Client: One phenylalanine stands out on this target: a greasy ring in a loop, with an aspartate two residues further on. The target is a DUF4351 domain-containing protein from Streptosporangiales, and the binder is an antibody Fv.
Target sequence: MASRTYEYKSEFARKYVAEGEARGEARGEARGMAKVILRAMAARGVAVSEEVRERIASCTSIDQLEAWGDRVAFVDSAEELFD
Starting heavy and light chains: VH: QVQLVQSGAEVKKPGSSVKVSCKASGGDFSKRSIGWVRQAPGQGLEWVGSVHMGSGKANYARKFQGRVTITADKSSNIAYMELTSLRFEDTAVYYCARLAFGGYPTPGGEVVGGKDVWGQGTTVTVSS VL: QSALTQPPSASGSPGQSVTISCTGTYNDVGPIRLASWYQQHAGKVPKLMIFEAKNRPSGVPDRFSGSKSGNTASLTVSGLQAEDEADYYCSSLDLSERAVVFGGGTKLTVL

The two are predicted to dock like this:
Amino acid sequence: MASRTYEYKSEFARKYVAEGEARGEARGEARGMAKVILRAMAARGVAVSEEVRERIASCTSIDQLEAWGDRVAFVDSAEELFD
Amino acid sequence: QVQLVQSGAEVKKPGSSVKVSCKASGGDFSKRSIGWVRQAPGQGLEWVGSVHMGSGKANYARKFQGRVTITADKSSNIAYMELTSLRFEDTAVYYCARLAFGGYPTPGGEVVGGKDVWGQGTTVTVSS
Amino acid sequence: QSALTQPPSASGSPGQSVTISCTGTYNDVGPIRLASWYQQHAGKVPKLMIFEAKNRPSGVPDRFSGSKSGNTASLTVSGLQAEDEADYYCSSLDLSERAVVFGGGTKLTVL
């Protein structure tokens, strides 16, 4: 009984930790991509408004960040990323 | 699943032109770019240019400006690369690709994301 | 017109580590942060092994690692295996030319 109860608690704890790690990894991935995009824009000398910076920095969609990454070297203005 | 399928091999004479197609399927490419990369026999990879599938805006490597046109048909998800005034040195395999950018470390330095997709390649032979 | 320089060849024995360098010209992004590494076996399409200098895509073995220092990116293959014999290309964005650039490629031979 005690052995089963302990194993059940441990299994529950492992599942909860795994779910938290998955969420943290997704947020970390998005933050990393946003940083690269913003640094590339700065290196190109493209002006980035506070609105655009916040929109990019707060984005959690990996697909959206990849789409912006496709264009960051090629756009003439920051607003063009949102076409 | 995401795929890029290219048109078949071409044999062309010097001075002529070739147009290679690249059909994207298995996903929404309207916000993505398709790049064109060629590889001459025994040589390395060389970027030719790219097109944003949604806007149709293209960018070209300086070496090819004036001879290459890269276009997108948004409704069919097909990208095209046309190269004109062909020379013997244009003999190569031409790939279309959706190149991956972005990503970041997870705890421990491993990564999630960053998935490239390549077409199978189209051999263009310029021969007299 | 490649701004990325790689050694034309590299070699190692099974189980060893081999490092391939990719040196670019200076740019404001810390130029190698955006570097990617592609593996290409003979007759096959290229495959992404590393992006953003050090990130591995899902499914790439952890014995492939990337690093950067100054304007040089490095790909290290540890625990070298016969199947690692291939051509390796670095790639990056040239922000001033608005272009993708590839290095000349490194042929890795497993002895």
What does the working design do around that ring?

Consultant: The ring is the target's Phe74, and the aspartate is Asp76. Heavy-chain Trp47 and Asn59 lie against the ring, while heavy-chain Lys57 and light-chain Arg98 each hydrogen-bond to its backbone and pair with Asp76. Helices beside the loop supply acids (Glu29, Glu66, Asp70), bases (Arg39, Arg44, Arg71) and a greasy strip (Met33, Val36, Ile37). Residues are numbered sequentially along each chain. The structures are modelled, and every verdict on binding comes from a prediction model's view of the interface, not from an experiment.

Client: The first round puts isoleucine in place of light-chain Leu34. What happens?

Consultant: The edit is predicted to be harmless, no better and no worse, so the working design keeps Leu34. The leucine rests on the target's Val36; the isoleucine has no steady target contact, and the pose shifts. Heavy-chain Arg32 and Ser33 lose contacts with Asp70, while heavy-chain Lys31 gains a hydrogen bond to Gln64 and heavy-chain Ser55 one to Arg71. Perhaps the gains offset the losses.

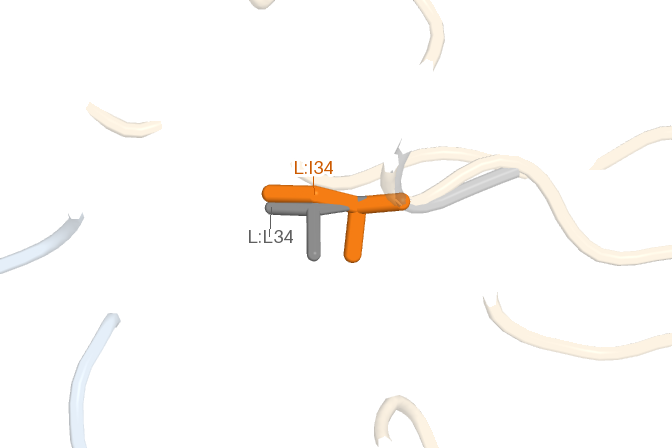
Isoleucine in place of light-chain Leu34, with the old side chain gray and the new one orange, the old binder laid onto the new pose; no target residue is close enough to be drawn. Dashes in these pictures mark polar contacts in a single prediction; the text follows the consensus of the predictions, so the two can differ.

Client: Next, phenylalanine in place of heavy-chain Tyr104, which removes only a hydroxyl.

Consultant: Harmless again, by the prediction, and again not carried forward. The tyrosine lies against the target's Glu29, Met33 and Ile62, and the phenylalanine holds none of them steadily. That loss would suggest a penalty, so the contacts don't explain the level result.

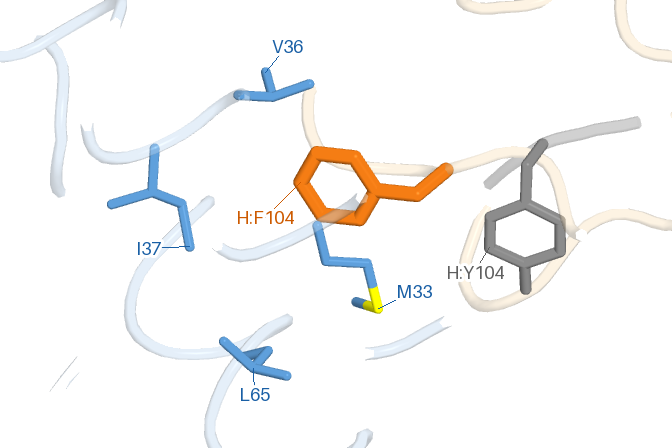
Phenylalanine in place of heavy-chain Tyr104, the old binder laid onto the new pose, with the target's Met33, Val36, Ile37 and Leu65.

Client: This round has three edits: histidine in place of heavy-chain Phe101, aspartate in place of heavy-chain Gly103, and alanine in place of light-chain Leu95.

Consultant: Together they are predicted to be harmful, and the working design stays as it was. Before the change, Phe101 sits on Gly69 and Asp70, Gly103 just grazes Glu29 and Met33, and Leu95 covers Ala40, Arg44 and Ala73. The model can't place any of the three replacements with confidence. An aspartate near Glu29 may be unwelcome because both are negative, but the round can't say which edit does the damage.

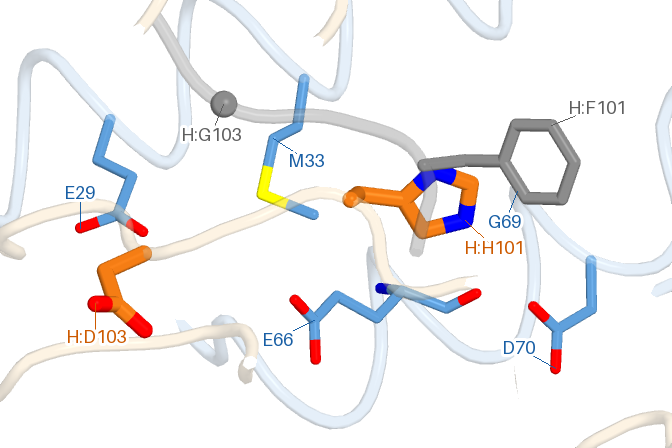
Histidine in place of heavy-chain Phe101 and aspartate in place of heavy-chain Gly103, laid onto the earlier design's pose, with the target's Glu29, Met33, Glu66, Gly69 and Asp70.

Client: Isoleucine in place of light-chain Val29?

Consultant: This one is predicted to be helpful, and Ile29 joins the working design. Neither side chain has a steady contact with the target, so the interface offers no explanation.

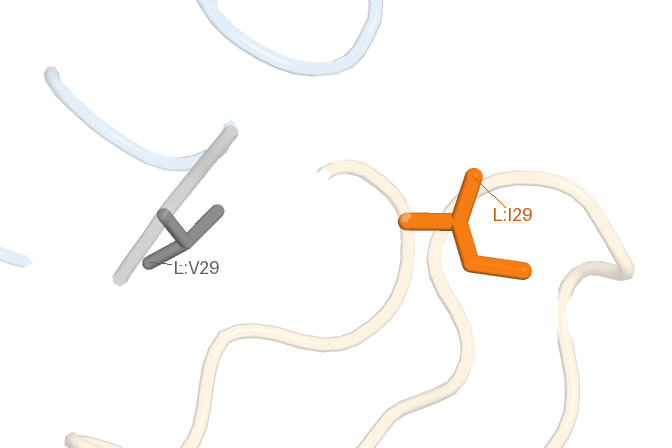
Isoleucine in place of light-chain Val29, the old binder laid onto the new pose; no target residue is close enough to be drawn.

Client: Back to heavy-chain Phe101, now with tyrosine in its place and nothing else altered.

Consultant: Harmful, the model predicts, so Phe101 stays. The phenylalanine rests on the target's Gly69, whereas the tyrosine has no reliable placement. The two differ by one hydroxyl, so the spot may prefer a ring without a polar group.

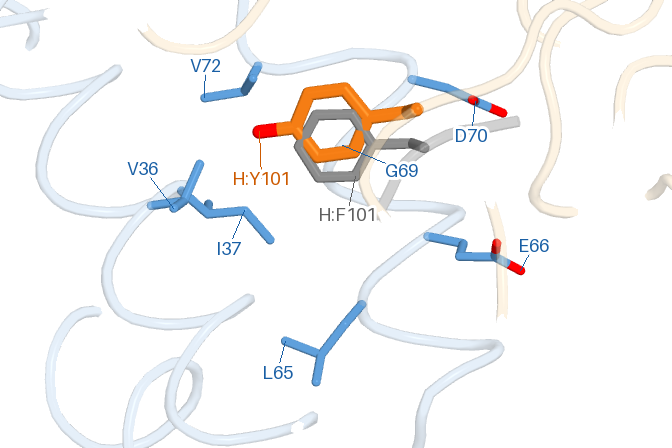
Tyrosine in place of heavy-chain Phe101, with the target's Val36, Ile37, Leu65, Glu66, Gly69, Asp70 and Val72.

Client: Then methionine in place of light-chain Arg98, beside the distinctive ring.

Consultant: That edit is predicted to be very harmful, and Arg98 remains. The arginine lies along Phe74, hydrogen-bonds to its backbone and forms a salt bridge with Asp76, despite having Arg44, another positive charge, close by. The methionine can't be positioned with confidence. It is uncharged, so it can't replace the salt bridge, which is a likely part of the loss.

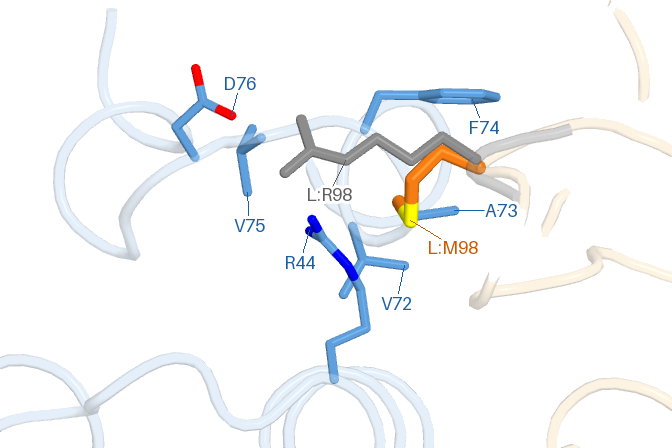
Methionine in place of light-chain Arg98, laid onto the earlier design's pose, with the target's Arg44, Val72, Ala73, Phe74, Val75 and Asp76.

Client: Three light-chain edits come together here: tyrosine in place of Arg33, arginine in place of Glu52, and lysine in place of Asn55.

Consultant: As a set they are predicted to be helpful, and all three are carried forward. Arg33 sits near the target's Arg39, like charge facing like; Tyr33 rests on Val36 and Arg39 instead. Glu52 only brushes Val36, and Asn55 has no steady contact, but Arg52 and Lys55 both form salt bridges with Glu29, and Arg52 also lies on Val36. Heavy-chain Phe101 now reaches Met33, and its backbone, like that of heavy-chain Gly102, bonds to Glu66. Better-matched charge is a plausible reason, though the three edits can't be ranked against each other.

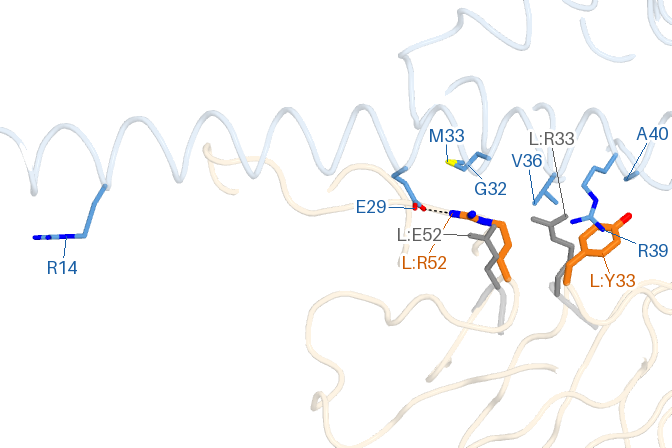
Tyrosine in place of light-chain Arg33 and arginine in place of light-chain Glu52, with the target's Arg14, Glu29, Gly32, Met33, Val36, Arg39 and Ala40.

Client: Valine in place of light-chain Gly30?

Consultant: Predicted to be helpful, so Val30 is kept. It has no steady target contact, and neither does the glycine. Nearby, light-chain Asp28 gains a salt bridge with Arg39, while Arg52 loses its hold on Val36. The new salt bridge may contribute, but the contacts don't settle it.

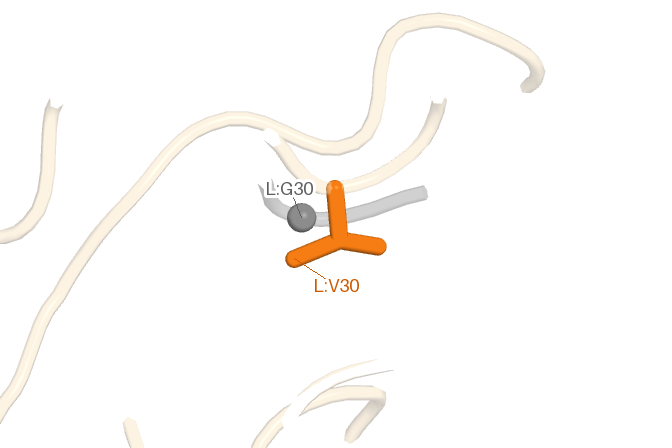
Valine in place of light-chain Gly30; no target residue is close enough to be drawn.

Client: Now a pair: tyrosine in place of heavy-chain Gly103, and isoleucine in place of light-chain Leu93.

Consultant: The prediction is very harmful, and neither is adopted. Gly103 barely meets Glu29 and Ile62; Tyr103 lies against Glu29. At position 93 the isoleucine rests on Ala73, as the leucine does. The pose shifts, however, and heavy-chain Arg32 and Ser33 lose contacts with Asp70. The bulk of a tyrosine where a glycine was may force that shift, but the pair isn't separated.

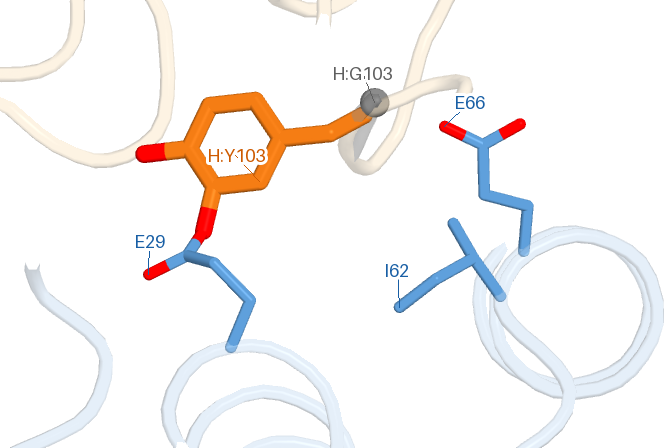
Tyrosine in place of heavy-chain Gly103, the old binder laid onto the new pose, with the target's Glu29, Ile62 and Glu66.

Client: Another heavy-chain pair: arginine in place of Lys57, and glycine in place of Phe101.

Consultant: Very harmful, according to the prediction, so both original residues stay. Arg57 keeps the lysine's hydrogen bond to the Phe74 backbone and its salt bridges with Asp76 and Glu80. Phe101, by now resting on Met33, Val36, Ile37, Glu66 and Gly69, gives way to a glycine that merely grazes Glu66. Losing the aromatic side chain is the likelier cause, but no variant here isolates it.

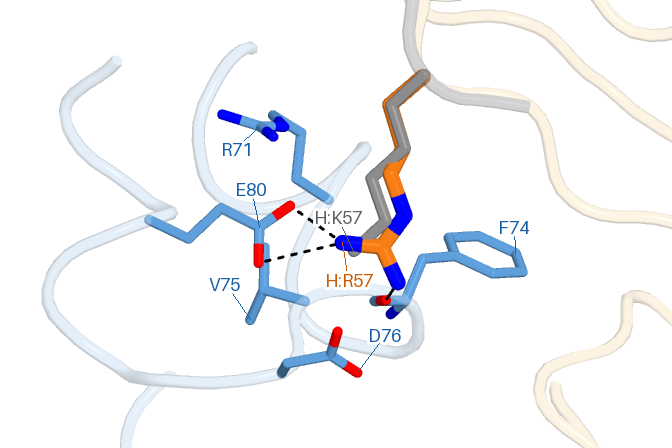
Arginine in place of heavy-chain Lys57, with the target's Arg71, Phe74, Val75, Asp76 and Glu80.

Client: Glutamine in place of heavy-chain Arg32?

Consultant: The model expects this to be very harmful, and Arg32 stays. The arginine forms salt bridges with Glu66 and Asp70 and lies against both, as well as Ala67. The glutamine has no dependable placement. It is polar but neutral, so it can't pair with those acids as a charge, which probably explains much of the loss.

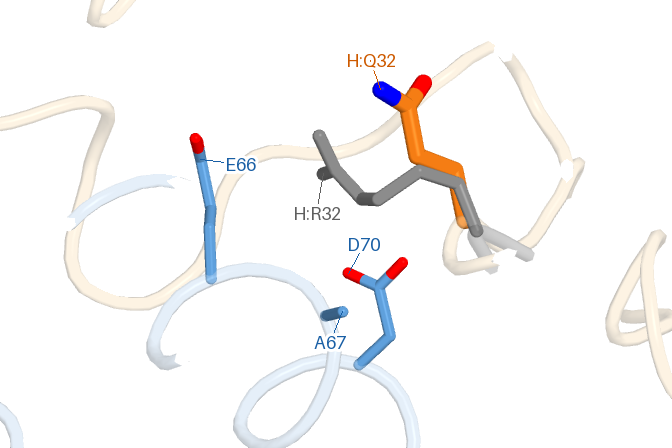
Glutamine in place of heavy-chain Arg32, laid onto the earlier design's pose, with the target's Glu66, Ala67 and Asp70.

Client: Three at once: proline in place of heavy-chain Tyr104, arginine in place of light-chain Tyr33, and valine in place of light-chain Leu95.

Consultant: The combination is predicted to be harmful and is dropped. Tyr104 rests on Ile62, while the proline only skims Ala67 and Arg71. Tyr33 gives up Val36 and Arg39 for an arginine that pairs with Glu29 and lies on Gly32 and Met33. Val95 still touches Ala40, Arg44 and Ala73, as the leucine does. The whole pose differs, so the blame can't be assigned from this round.

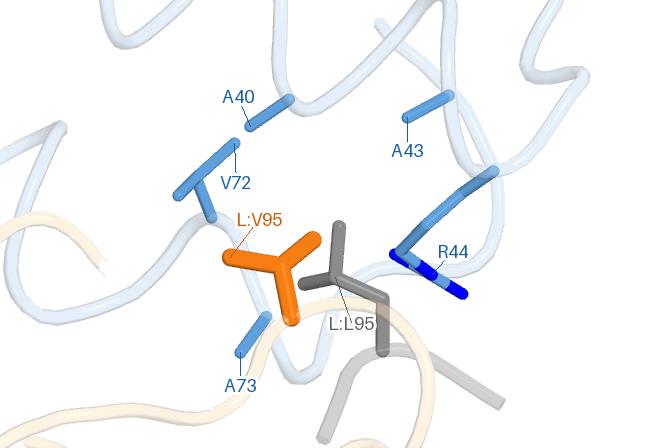
Valine in place of light-chain Leu95, from the three-edit variant, with the target's Ala40, Ala43, Arg44, Val72 and Ala73.

Client: And valine in place of light-chain Leu95 by itself?

Consultant: On its own it is predicted to be very harmful, and Leu95 stays. This edit alone could therefore account for the previous round's loss, leaving the other two unjudged. The valine touches the same three residues, yet the pose is different. Its smaller side chain may fill the spot less well, but the contact pattern doesn't show why the effect is so large.

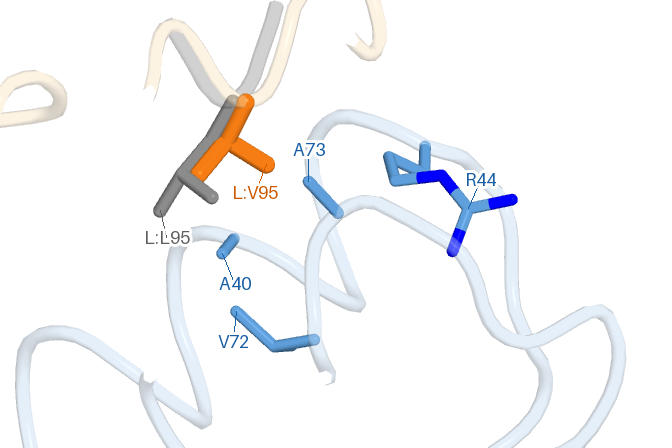
Valine in place of light-chain Leu95 as a single edit, the old binder laid onto the new pose, with the target's Ala40, Arg44, Val72 and Ala73.

Client: Light-chain Arg98 again, this time with glutamate in its place.

Consultant: Very harmful is the prediction, and the arginine is retained. Glu98 does form a salt bridge with Arg44, but the links to Phe74 and Asp76 are gone, and heavy-chain Trp47 loses Phe74 too. A negative side chain can't pair with Asp76, and the new partner doesn't seem to make up for it.

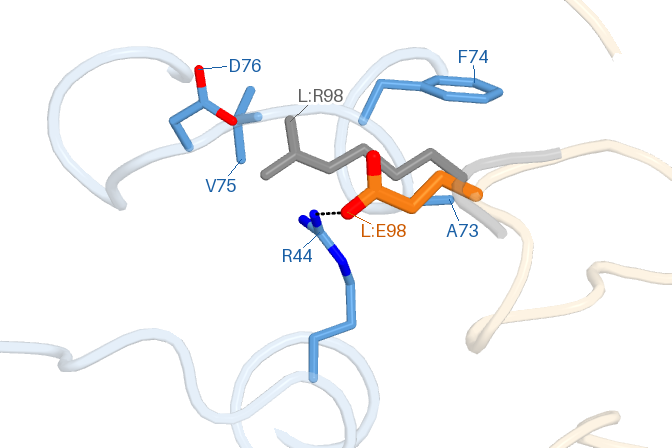
Glutamate in place of light-chain Arg98, with the target's Arg44, Ala73, Phe74, Val75 and Asp76.

Client: Glycine in place of heavy-chain Ser55, together with threonine in place of light-chain Ile29?

Consultant: The pair is predicted to be helpful, and both enter the working design. Ser55 only brushes Arg71 and Ile29 only brushes Ala43; the replacements have no steady contact. Arg52 regains Val36, while heavy-chain Arg32 loses its salt bridge with Glu66 but keeps the one with Asp70. These changes don't explain the gain, and neither edit can claim it.

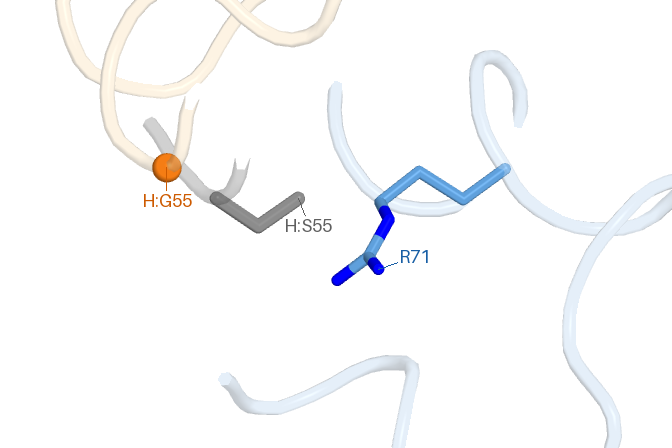
Glycine in place of heavy-chain Ser55, with the target's Arg71.

Client: Where does that leave the working design?

Consultant: It is the best of the series, predicted to be far better than the start. It carries heavy-chain Gly55 and light-chain Thr29, Val30, Tyr33, Arg52 and Lys55. Whether it truly binds is unknown.
Best design, heavy and light chains: VH: QVQLVQSGAEVKKPGSSVKVSCKASGGDFSKRSIGWVRQAPGQGLEWVGSVHMGGGKANYARKFQGRVTITADKSSNIAYMELTSLRFEDTAVYYCARLAFGGYPTPGGEVVGGKDVWGQGTTVTVSS VL: QSALTQPPSASGSPGQSVTISCTGTYNDTVPIYLASWYQQHAGKVPKLMIFRAKKRPSGVPDRFSGSKSGNTASLTVSGLQAEDEADYYCSSLDLSERAVVFGGGTKLTVL

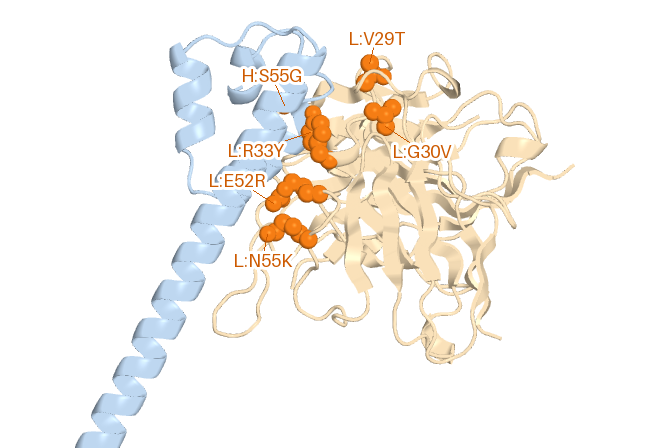
The whole complex, target pale blue and binder pale orange, with the side chains that differ from the start as orange spheres.

Client: So what does this target want from a binder?

Consultant: The predictions favor positive charge facing its acids. Heavy-chain Arg32 serves Asp70, and neutral glutamine fails there. Light-chain Arg98 serves Asp76 and the Phe74 backbone, and neither methionine nor glutamate replaces it. Light-chain Arg52 and Lys55 pair with Glu29, though their benefit is known only alongside Tyr33.

They also favor a greasy aromatic at heavy-chain 101, against Met33, Val36 and Ile37. Tyrosine alone is harmful there; histidine and glycine also lose, but in company. Light-chain 95 calls for leucine: valine alone is very harmful, even with its contacts kept, and alanine fails only as part of a group.

Some advice is more tentative. Glycine at heavy-chain 103 looks worth keeping, since aspartate and tyrosine both appear in losing sets. Heavy-chain Lys57 is well placed near Asp76 and Glu80, but arginine there is untested on its own. Light-chain Leu34 and heavy-chain Tyr104 each tolerate one close substitute in the starting design. Light-chain 29 and 30 show that a helpful edit need not touch the target.

What to avoid, then, is removing the positive charges that face acids, adding a polar group to the ring at 101, or trimming Leu95.